Interviewer: What chemical problem does this site pose for a binder?

Designer: The target, a sensor histidine kinase from Thermodesulfobacteriota or possibly one domain of it, presents hydrophobic side chains among many charged ones, across helices and a connecting loop. A binder has to fit a surface where oily and water-loving groups lie side by side. Every structure and outcome discussed here is computed, not measured.

Interviewer: The target sequence is: MAEVKDYITGKICRDIEQTFAILEKTKDPLPGSPIGLAIAKKIKKLHPRKITIEEAVTLIQDAQKCAAGRRVCDEVHPDSKYAESVFLDELAEGLVDVGKARYVTCEEAKETLEKYWQGPLVVTSVSGKYMEICRTFPKNCIYWNLEKHKLPCIER

The starting minibinder, 82 residues long, is: SRREELLNFIEFMLELGEDLLEDYPEELSPEERDILAFAMRFMRRLMRRLQGGEDFTDEEYDRYYNQIIDFVRDFDREWRRR

This is the structural model for those sequences.
Amino acid sequence: MAEVKDYITGKICRDIEQTFAILEKTKDPLPGSPIGLAIAKKIKKLHPRKITIEEAVTLIQDAQKCAAGRRVCDEVHPDSKYAESVFLDELAEGLVDVGKARYVTCEEAKETLEKYWQGPLVVTSVSGKYMEICRTFPKNCIYWNLEKHKLPCIER
Amino acid sequence: SRREELLNFIEFMLELGEDLLEDYPEELSPEERDILAFAMRFMRRLMRRLQGGEDFTDEEYDRYYNQIIDFVRDFDREWRRR
């Protein structure tokens, strides 16, 4: 399971980078192998779920704190179409404290999810709670890339 | 730095190996267990050397990285023989 500290220390970003490296350097199919299953299980602990903008707005409205900032995958693949992630509550606070995000109002959070690239929205569970809303860029998103390698991780 | 990169890779791979042993202990053949055990011992020793301040040439960093990748390939090859 992802924790707020994993975002602050950069472990999430490093795990994403290492997963891409394994996918690129192993030429044999990973589906069905123990390595592929372990990778999928590791990413499934993030409980990624595709959501609608209406669901994202509900999460934002229910949050105590909202922040906006750079998507985690953009640290690994800087050539994505520009968008921002919205971070909620304890994750928002943690990322603002280390300068990786800025506090925003609920209306500003909604606006940033609509203002730029409007790719599929995926939420990530952090410390047992959905606290990251990402406008994913499928080409560079680990979740969508695992789907392409037949290692599905995205929940309905 | 090259040291930090290899440490991060080792940490990731050890977590993956520990997950395999925790979740699929009875699914691994004796040969697969031997490859995994050797790889994890190798990586733990290497991690301790790096954490202890040891540094390597760029060629040595590449060699260690490739050795770890080779363990992944050996494990996958053994799995496929079943």

How do they meet?

Designer: On binder helix 1, F12 lies against target D15, Q18, I22 and K42, while L16 and L20 cover target P34, A38 and I39. Binder E15, D19 and D23 form salt bridges with target lysines. Binder helix 3 runs along the target from K25 through the loop to I35. This design is our first reference, and any trial that beats the reference replaces it.

Interviewer: What does F12E/W79V/R80F do?

Designer: It is predicted to be strongly deleterious. Binder F12 loses its ring, W79 loses the ring that covers target S33 and P34, and R80 loses the charge that pairs with target D28. No reliable pose emerges, so lost packing is only a plausible cause, and no single edit can be blamed.

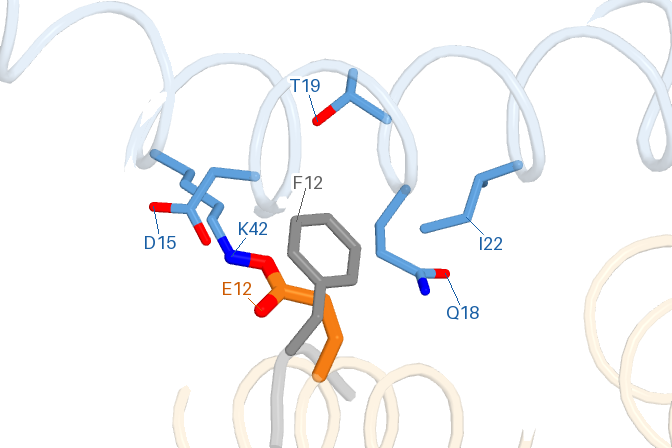
F12E near target D15, Q18, I22 and K42, with the old side chain gray, the new one orange and target residues blue. In every panel, a dashed line is a polar contact in that particular model; the text goes by what most predictions agree on, which may be fewer bonds.

Interviewer: How about E15A/Y24E/I69D?

Designer: That comes out behind in the prediction. In the reference, binder E15 pairs with target K11 and K42, Y24 rests on target L37, and I69 on target K25. The variant cannot be placed with confidence, but removing salt bridges while turning packing residues into acids could account for the result.

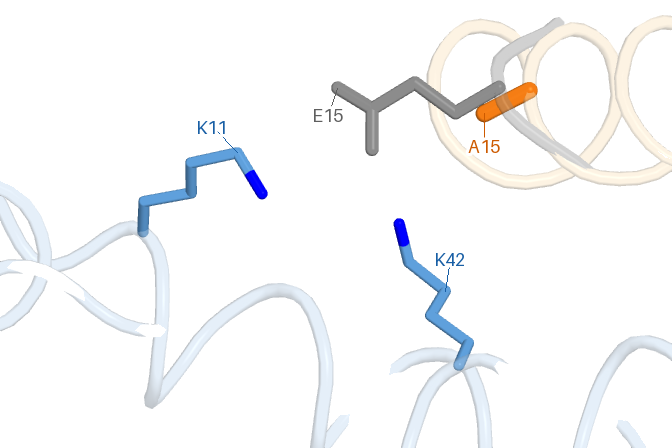
E15A with target K11 and K42.

Interviewer: And L16Y/D23N/F75W?

Designer: It falls far behind in the prediction, with no dependable pose. Binder L16 fits against target A38 and I39, and F75 against target P34 and I35, so bulkier side chains may crowd those spots. Asparagine also lacks the charge that binder D23 offers target K41.

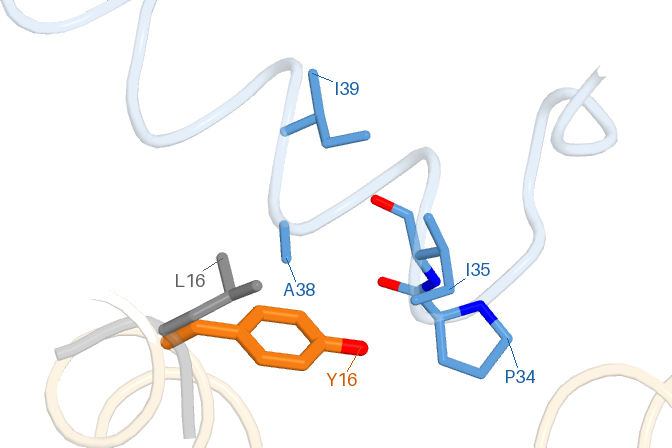
L16Y beside target P34, I35, A38 and I39.

Interviewer: Where does F9Y/R73Y/W79F land?

Designer: It is predicted to be neutral, so the reference stays. Binder Y9 still meets target Q18, and Y73 keeps the hydrogen bond to the backbone of target K25 while leaning on K25 and T26. Binder F79 covers target S33 and P34 as tryptophan does, adding G32, though binder Y65 leaves target K25. The new residues seem to do much the same jobs as the old.

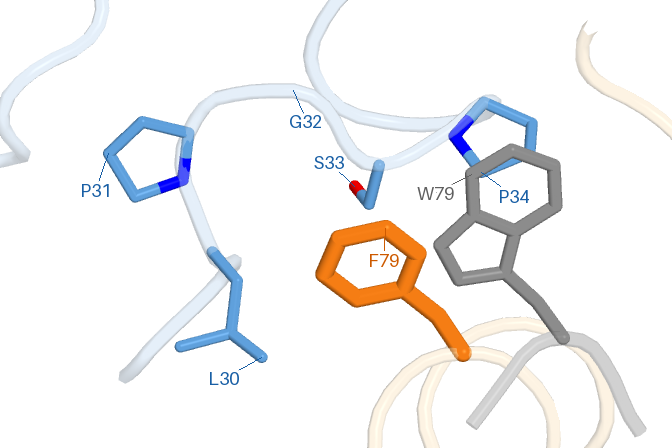
W79F along the target stretch from L30 to P34.

Interviewer: What happens with D76L, on helix 3?

Designer: This edit is predicted to be strongly beneficial, and it enters the reference. Binder D76 sits close to target D28, where like charges should repel. Leucine removes that charge and nestles against target T26, L30 and I35. Binder L20, Y24 and W79 also gain contact with target I35, A38 and G32, respectively. The benefit probably combines relief of repulsion with new hydrophobic packing.

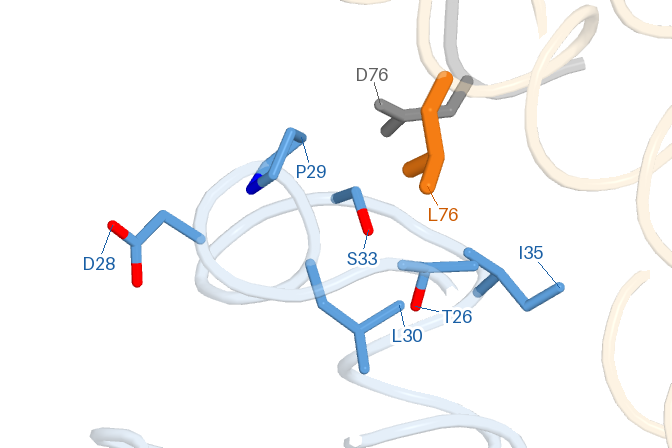
D76L among target T26, D28, L30 and I35.

Interviewer: And Y24L, on helix 1?

Designer: It comes out level in the prediction and is not kept. Leucine touches target L37 and A38 just as tyrosine does, which suggests that the ring and hydroxyl are dispensable here.

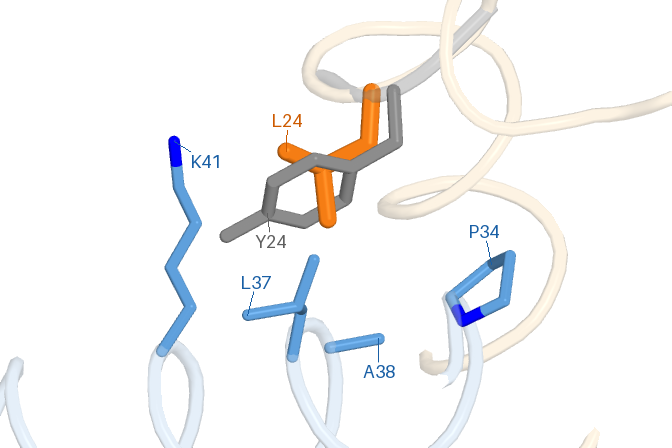
Y24L next to target P34, L37, A38 and K41.

Interviewer: How does N8L/E15D/L20Y fare?

Designer: The combination is predicted to be strongly deleterious. Binder L8 still meets target R14, but the shorter acid at binder position 15 holds target K42 without reaching K11. Binder Y20 retains target P34 and loses I35. Binder Y24, L28 and F75 also lose packing, so the larger ring may disturb its surroundings, though the trial does not isolate it.

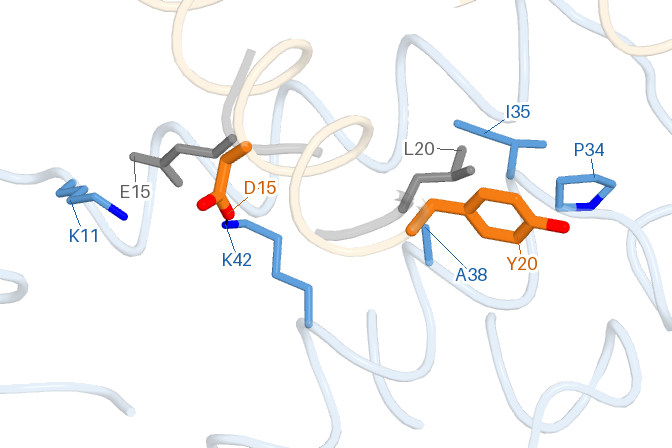
L20Y and E15D with target K11, P34, I35, A38 and K42.

Interviewer: What about F12W alone?

Designer: That is predicted to be neutral, and phenylalanine stays. Tryptophan preserves the packing against target D15, Q18 and K42 and adds T19. Binder D19 gains a salt bridge to target K42, while binder E15 loses both its pairing with target K11 and its unfavorable closeness to target D15. These shifts may roughly cancel.

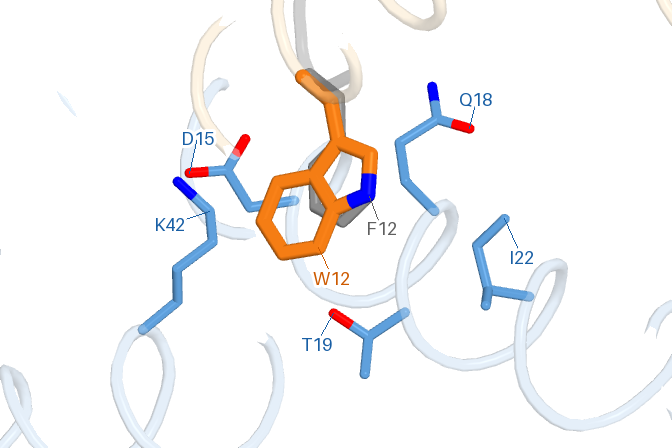
F12W amid target D15, Q18, T19, I22 and K42.

Interviewer: What comes of E15D/L76K?

Designer: It comes out far behind in the prediction. Binder K76 makes a hydrogen bond to the backbone of target T26 but gives up leucine's packing against T26, L30 and I35. The shortened acid again loses target K11, and binder D23, Y24 and F75 shed some packing. A hydrogen bond seems poor compensation, although either edit could be responsible.

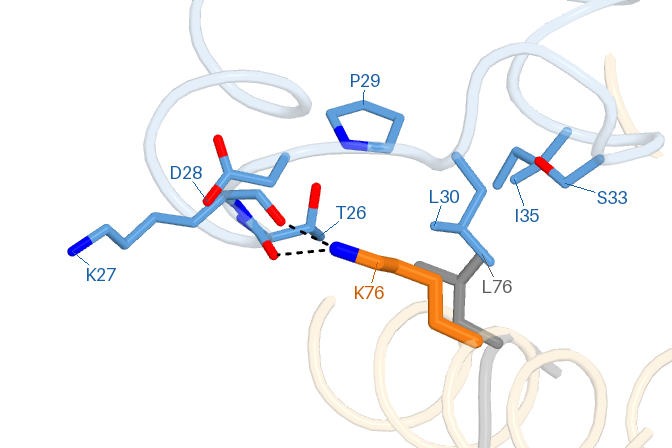
L76K near target T26, D28, L30 and I35.

Interviewer: And N8W/F12Q/I69Y?

Designer: This set is predicted to be deleterious, and the binder adopts a different pose. Binder W8 leaves target R14 for D15, Q18, I22 and I35, partly taking over the place of binder F12, while Q12 hydrogen-bonds to target K42. Binder Y69 moves from target K25 to K27, D28 and P34. With so much rearranged, individual contacts do not explain the loss.

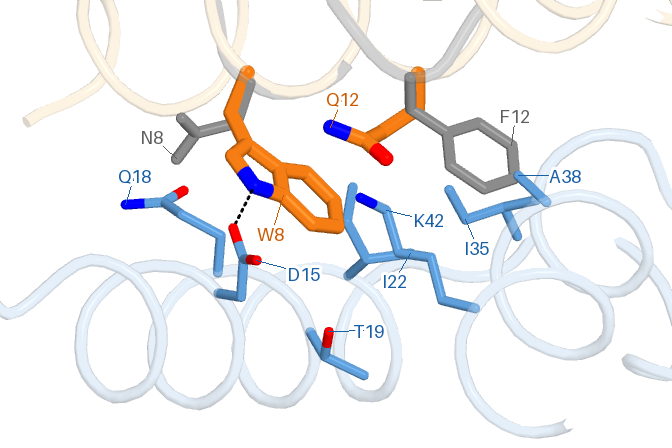
N8W and F12Q, with the old binder laid onto the new pose, near target D15, Q18, I22, I35 and K42.

Interviewer: How does F12V/D23T/V72T compare?

Designer: It is far behind in the prediction and has no trustworthy pose. Valine probably cannot span the surface that binder F12 covers, and T23 has no charge for target K41. Threonine also puts a hydroxyl where binder V72 touches target T26 and I35. Any of these might contribute.

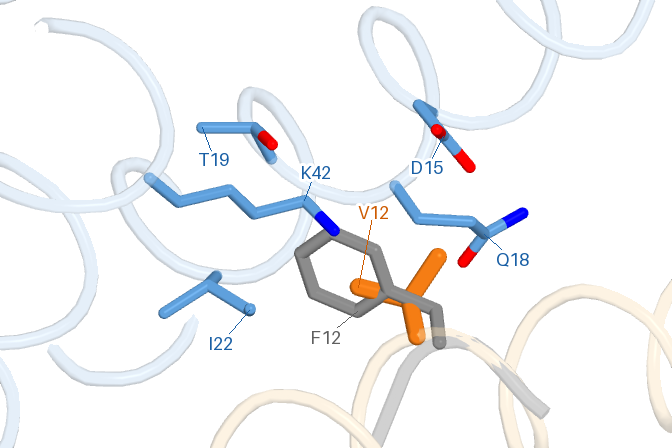
F12V facing target D15, Q18, T19, I22 and K42.

Interviewer: What does L20R do?

Designer: It is predicted to be deleterious. Like tyrosine at this position, arginine keeps target P34 but loses I35. Binder Y24 also comes away from target L37 and A38, and binder L28 from target P34. I infer that a compact hydrophobic residue here lets its neighbors settle against the target.

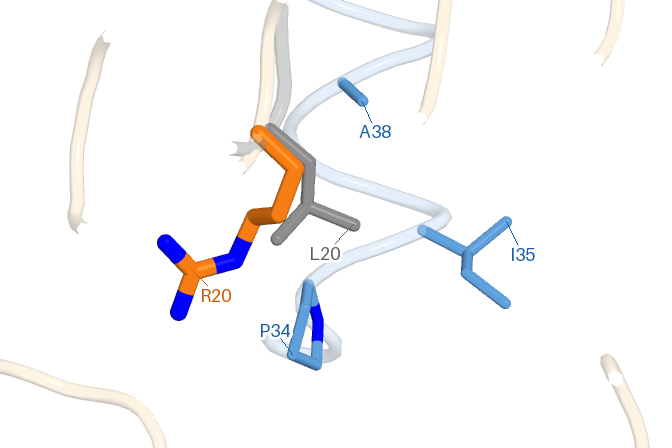
L20R beside target P34, I35 and A38.

Interviewer: And W79Y, near the end of helix 3?

Designer: It comes out ahead in the prediction and becomes the reference. Tyrosine keeps tryptophan's contacts with target G32, S33 and P34 and adds a hydrogen bond to the G32 backbone. Loops often leave backbone groups free for a partner, and satisfying one is the likely gain.

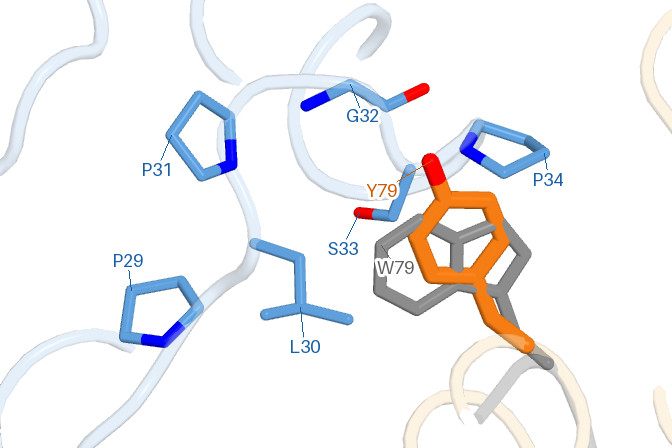
W79Y along target residues P29 to P34.

Interviewer: What is the effect of L76H?

Designer: The edit is predicted to be deleterious. Histidine touches target T26 but not I35, which leucine reaches, and binder L16 loses target I35 too. Together with aspartate and lysine, this points to a position poorly suited to polar side chains.

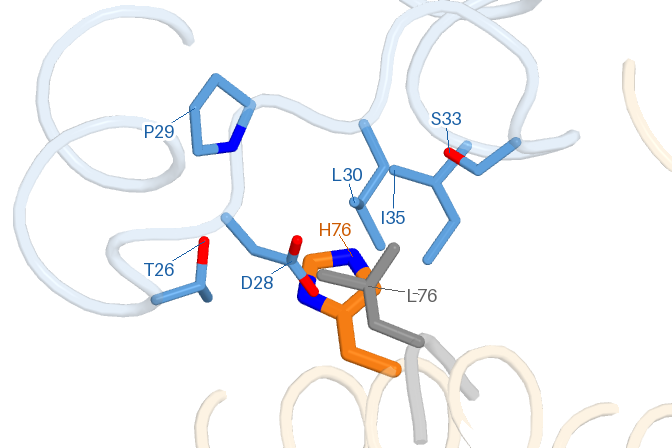
L76H with target T26, D28, L30 and I35.

Interviewer: How about F9I/F12Y/L16I, all on helix 1?

Designer: They are predicted to be beneficial together, and all carry forward. Binder I9 keeps the contact with target Q18. Binder Y12 still lies against target D15, Q18 and K42, and exchanges contact with I22 for a hydrogen bond to T19, while binder V72 picks up target I22. Binder I16 holds target A38 and I39 and trades I35 for K42. The new hydrogen bond is an appealing explanation, but its share cannot be separated out.

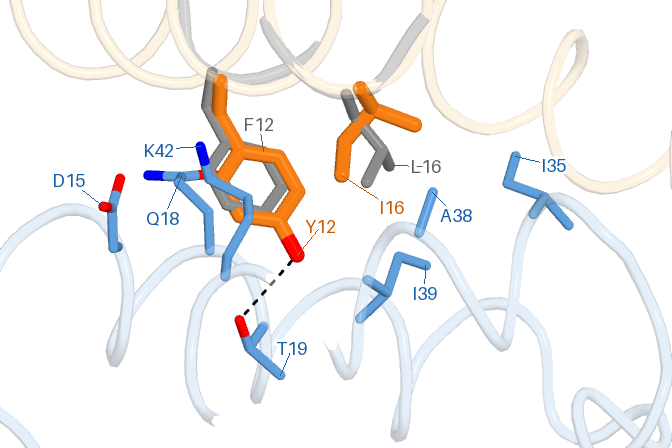
F12Y and L16I among target D15, Q18, T19, A38, I39 and K42.

Interviewer: Where does E27L/Y79S land?

Designer: Ahead in the prediction, so both edits join the reference. Binder L27, on helix 1, meets target P34 as glutamate does, but offers the proline ring a nonpolar partner. Binder S79 gives up target G32 and P34, stays against S33 and hydrogen-bonds to it. Binder L76 also gains contact with target D28. The benefit could come from either edit or both.

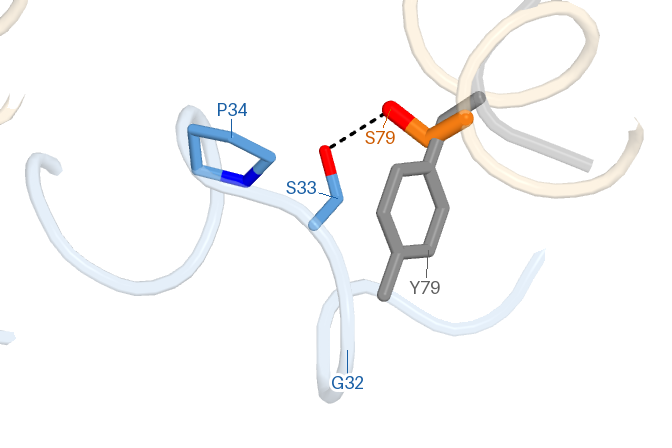
Y79S next to target G32, S33 and P34.

Interviewer: What happens with R73Q/S79E?

Designer: That pair is predicted to be deleterious. Binder Q73 replaces arginine's hydrogen bond to the backbone of target K25 with bonds to the K27 backbone and to D28. Binder E79 touches target S33 without the hydrogen bond. The lost bonds may matter more than the new ones, but the contacts alone do not settle it.

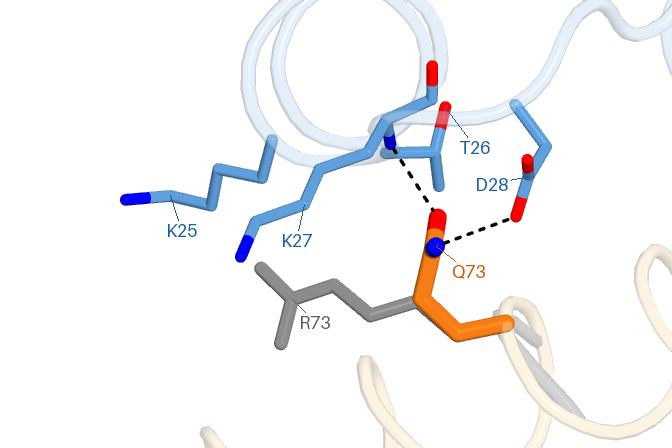
R73Q beside target K25, T26, K27 and D28.

Interviewer: And N8W/S79H?

Designer: It comes out behind in the prediction. Binder W8 rests on target R14 as asparagine does. Binder H79 adds contact with target P34 but loses serine's hydrogen bond to S33. That loss is shared with S79E and may matter, though both trials include another edit.

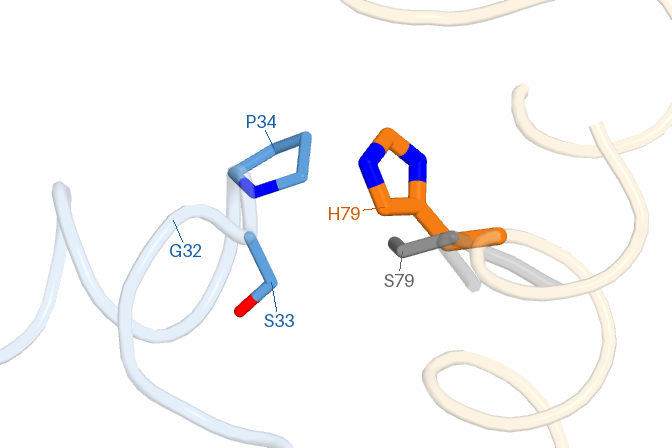
S79H with target G32, S33 and P34.

Interviewer: Which design is best overall?

Designer: The one carrying F9I/F12Y/L16I/E27L/D76L/W79S, which comes out far ahead of the start in the prediction and has a confidently modelled interface. Its sequence is: SRREELLNIIEYMLEIGEDLLEDYPELLSPEERDILAFAMRFMRRLMRRLQGGEDFTDEEYDRYYNQIIDFVRDFLRESRRR

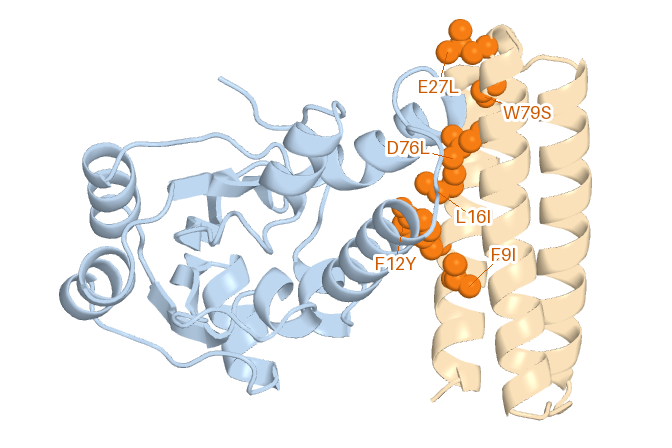
The whole final complex, with the target pale blue, the binder pale orange and side chains that differ from the start as orange spheres.

Interviewer: So what does this target want from a binder?

Designer: The predictions favor hydrophobic coverage around target P34, I35 and A38. The clearest case is leucine at binder position 76, reaching target T26, L30 and I35 without placing a negative charge beside D28. Leucine is also favored at binder position 20, with I16, L27, V72 and F75 completing the patch, while position 24 accepts tyrosine or leucine.

At binder position 12 they favor an aromatic ring, with tyrosine able to bond to target T19. At binder position 79 they favor a hydroxyl that bonds to the target loop, from tyrosine or, alongside L27, serine. Around the edge, the best design keeps binder E11, E15 and D23 paired with the target's basic residues, and R73 bonded to the backbone of target K25.

The predictions argue against charged or polar residues at binder position 76 and arginine at 20. Less firmly, since those edits come in combinations, they also disfavor tyrosine at 16 or 20, losing the ring at 12, and shortening the glutamate or removing the charge at 15.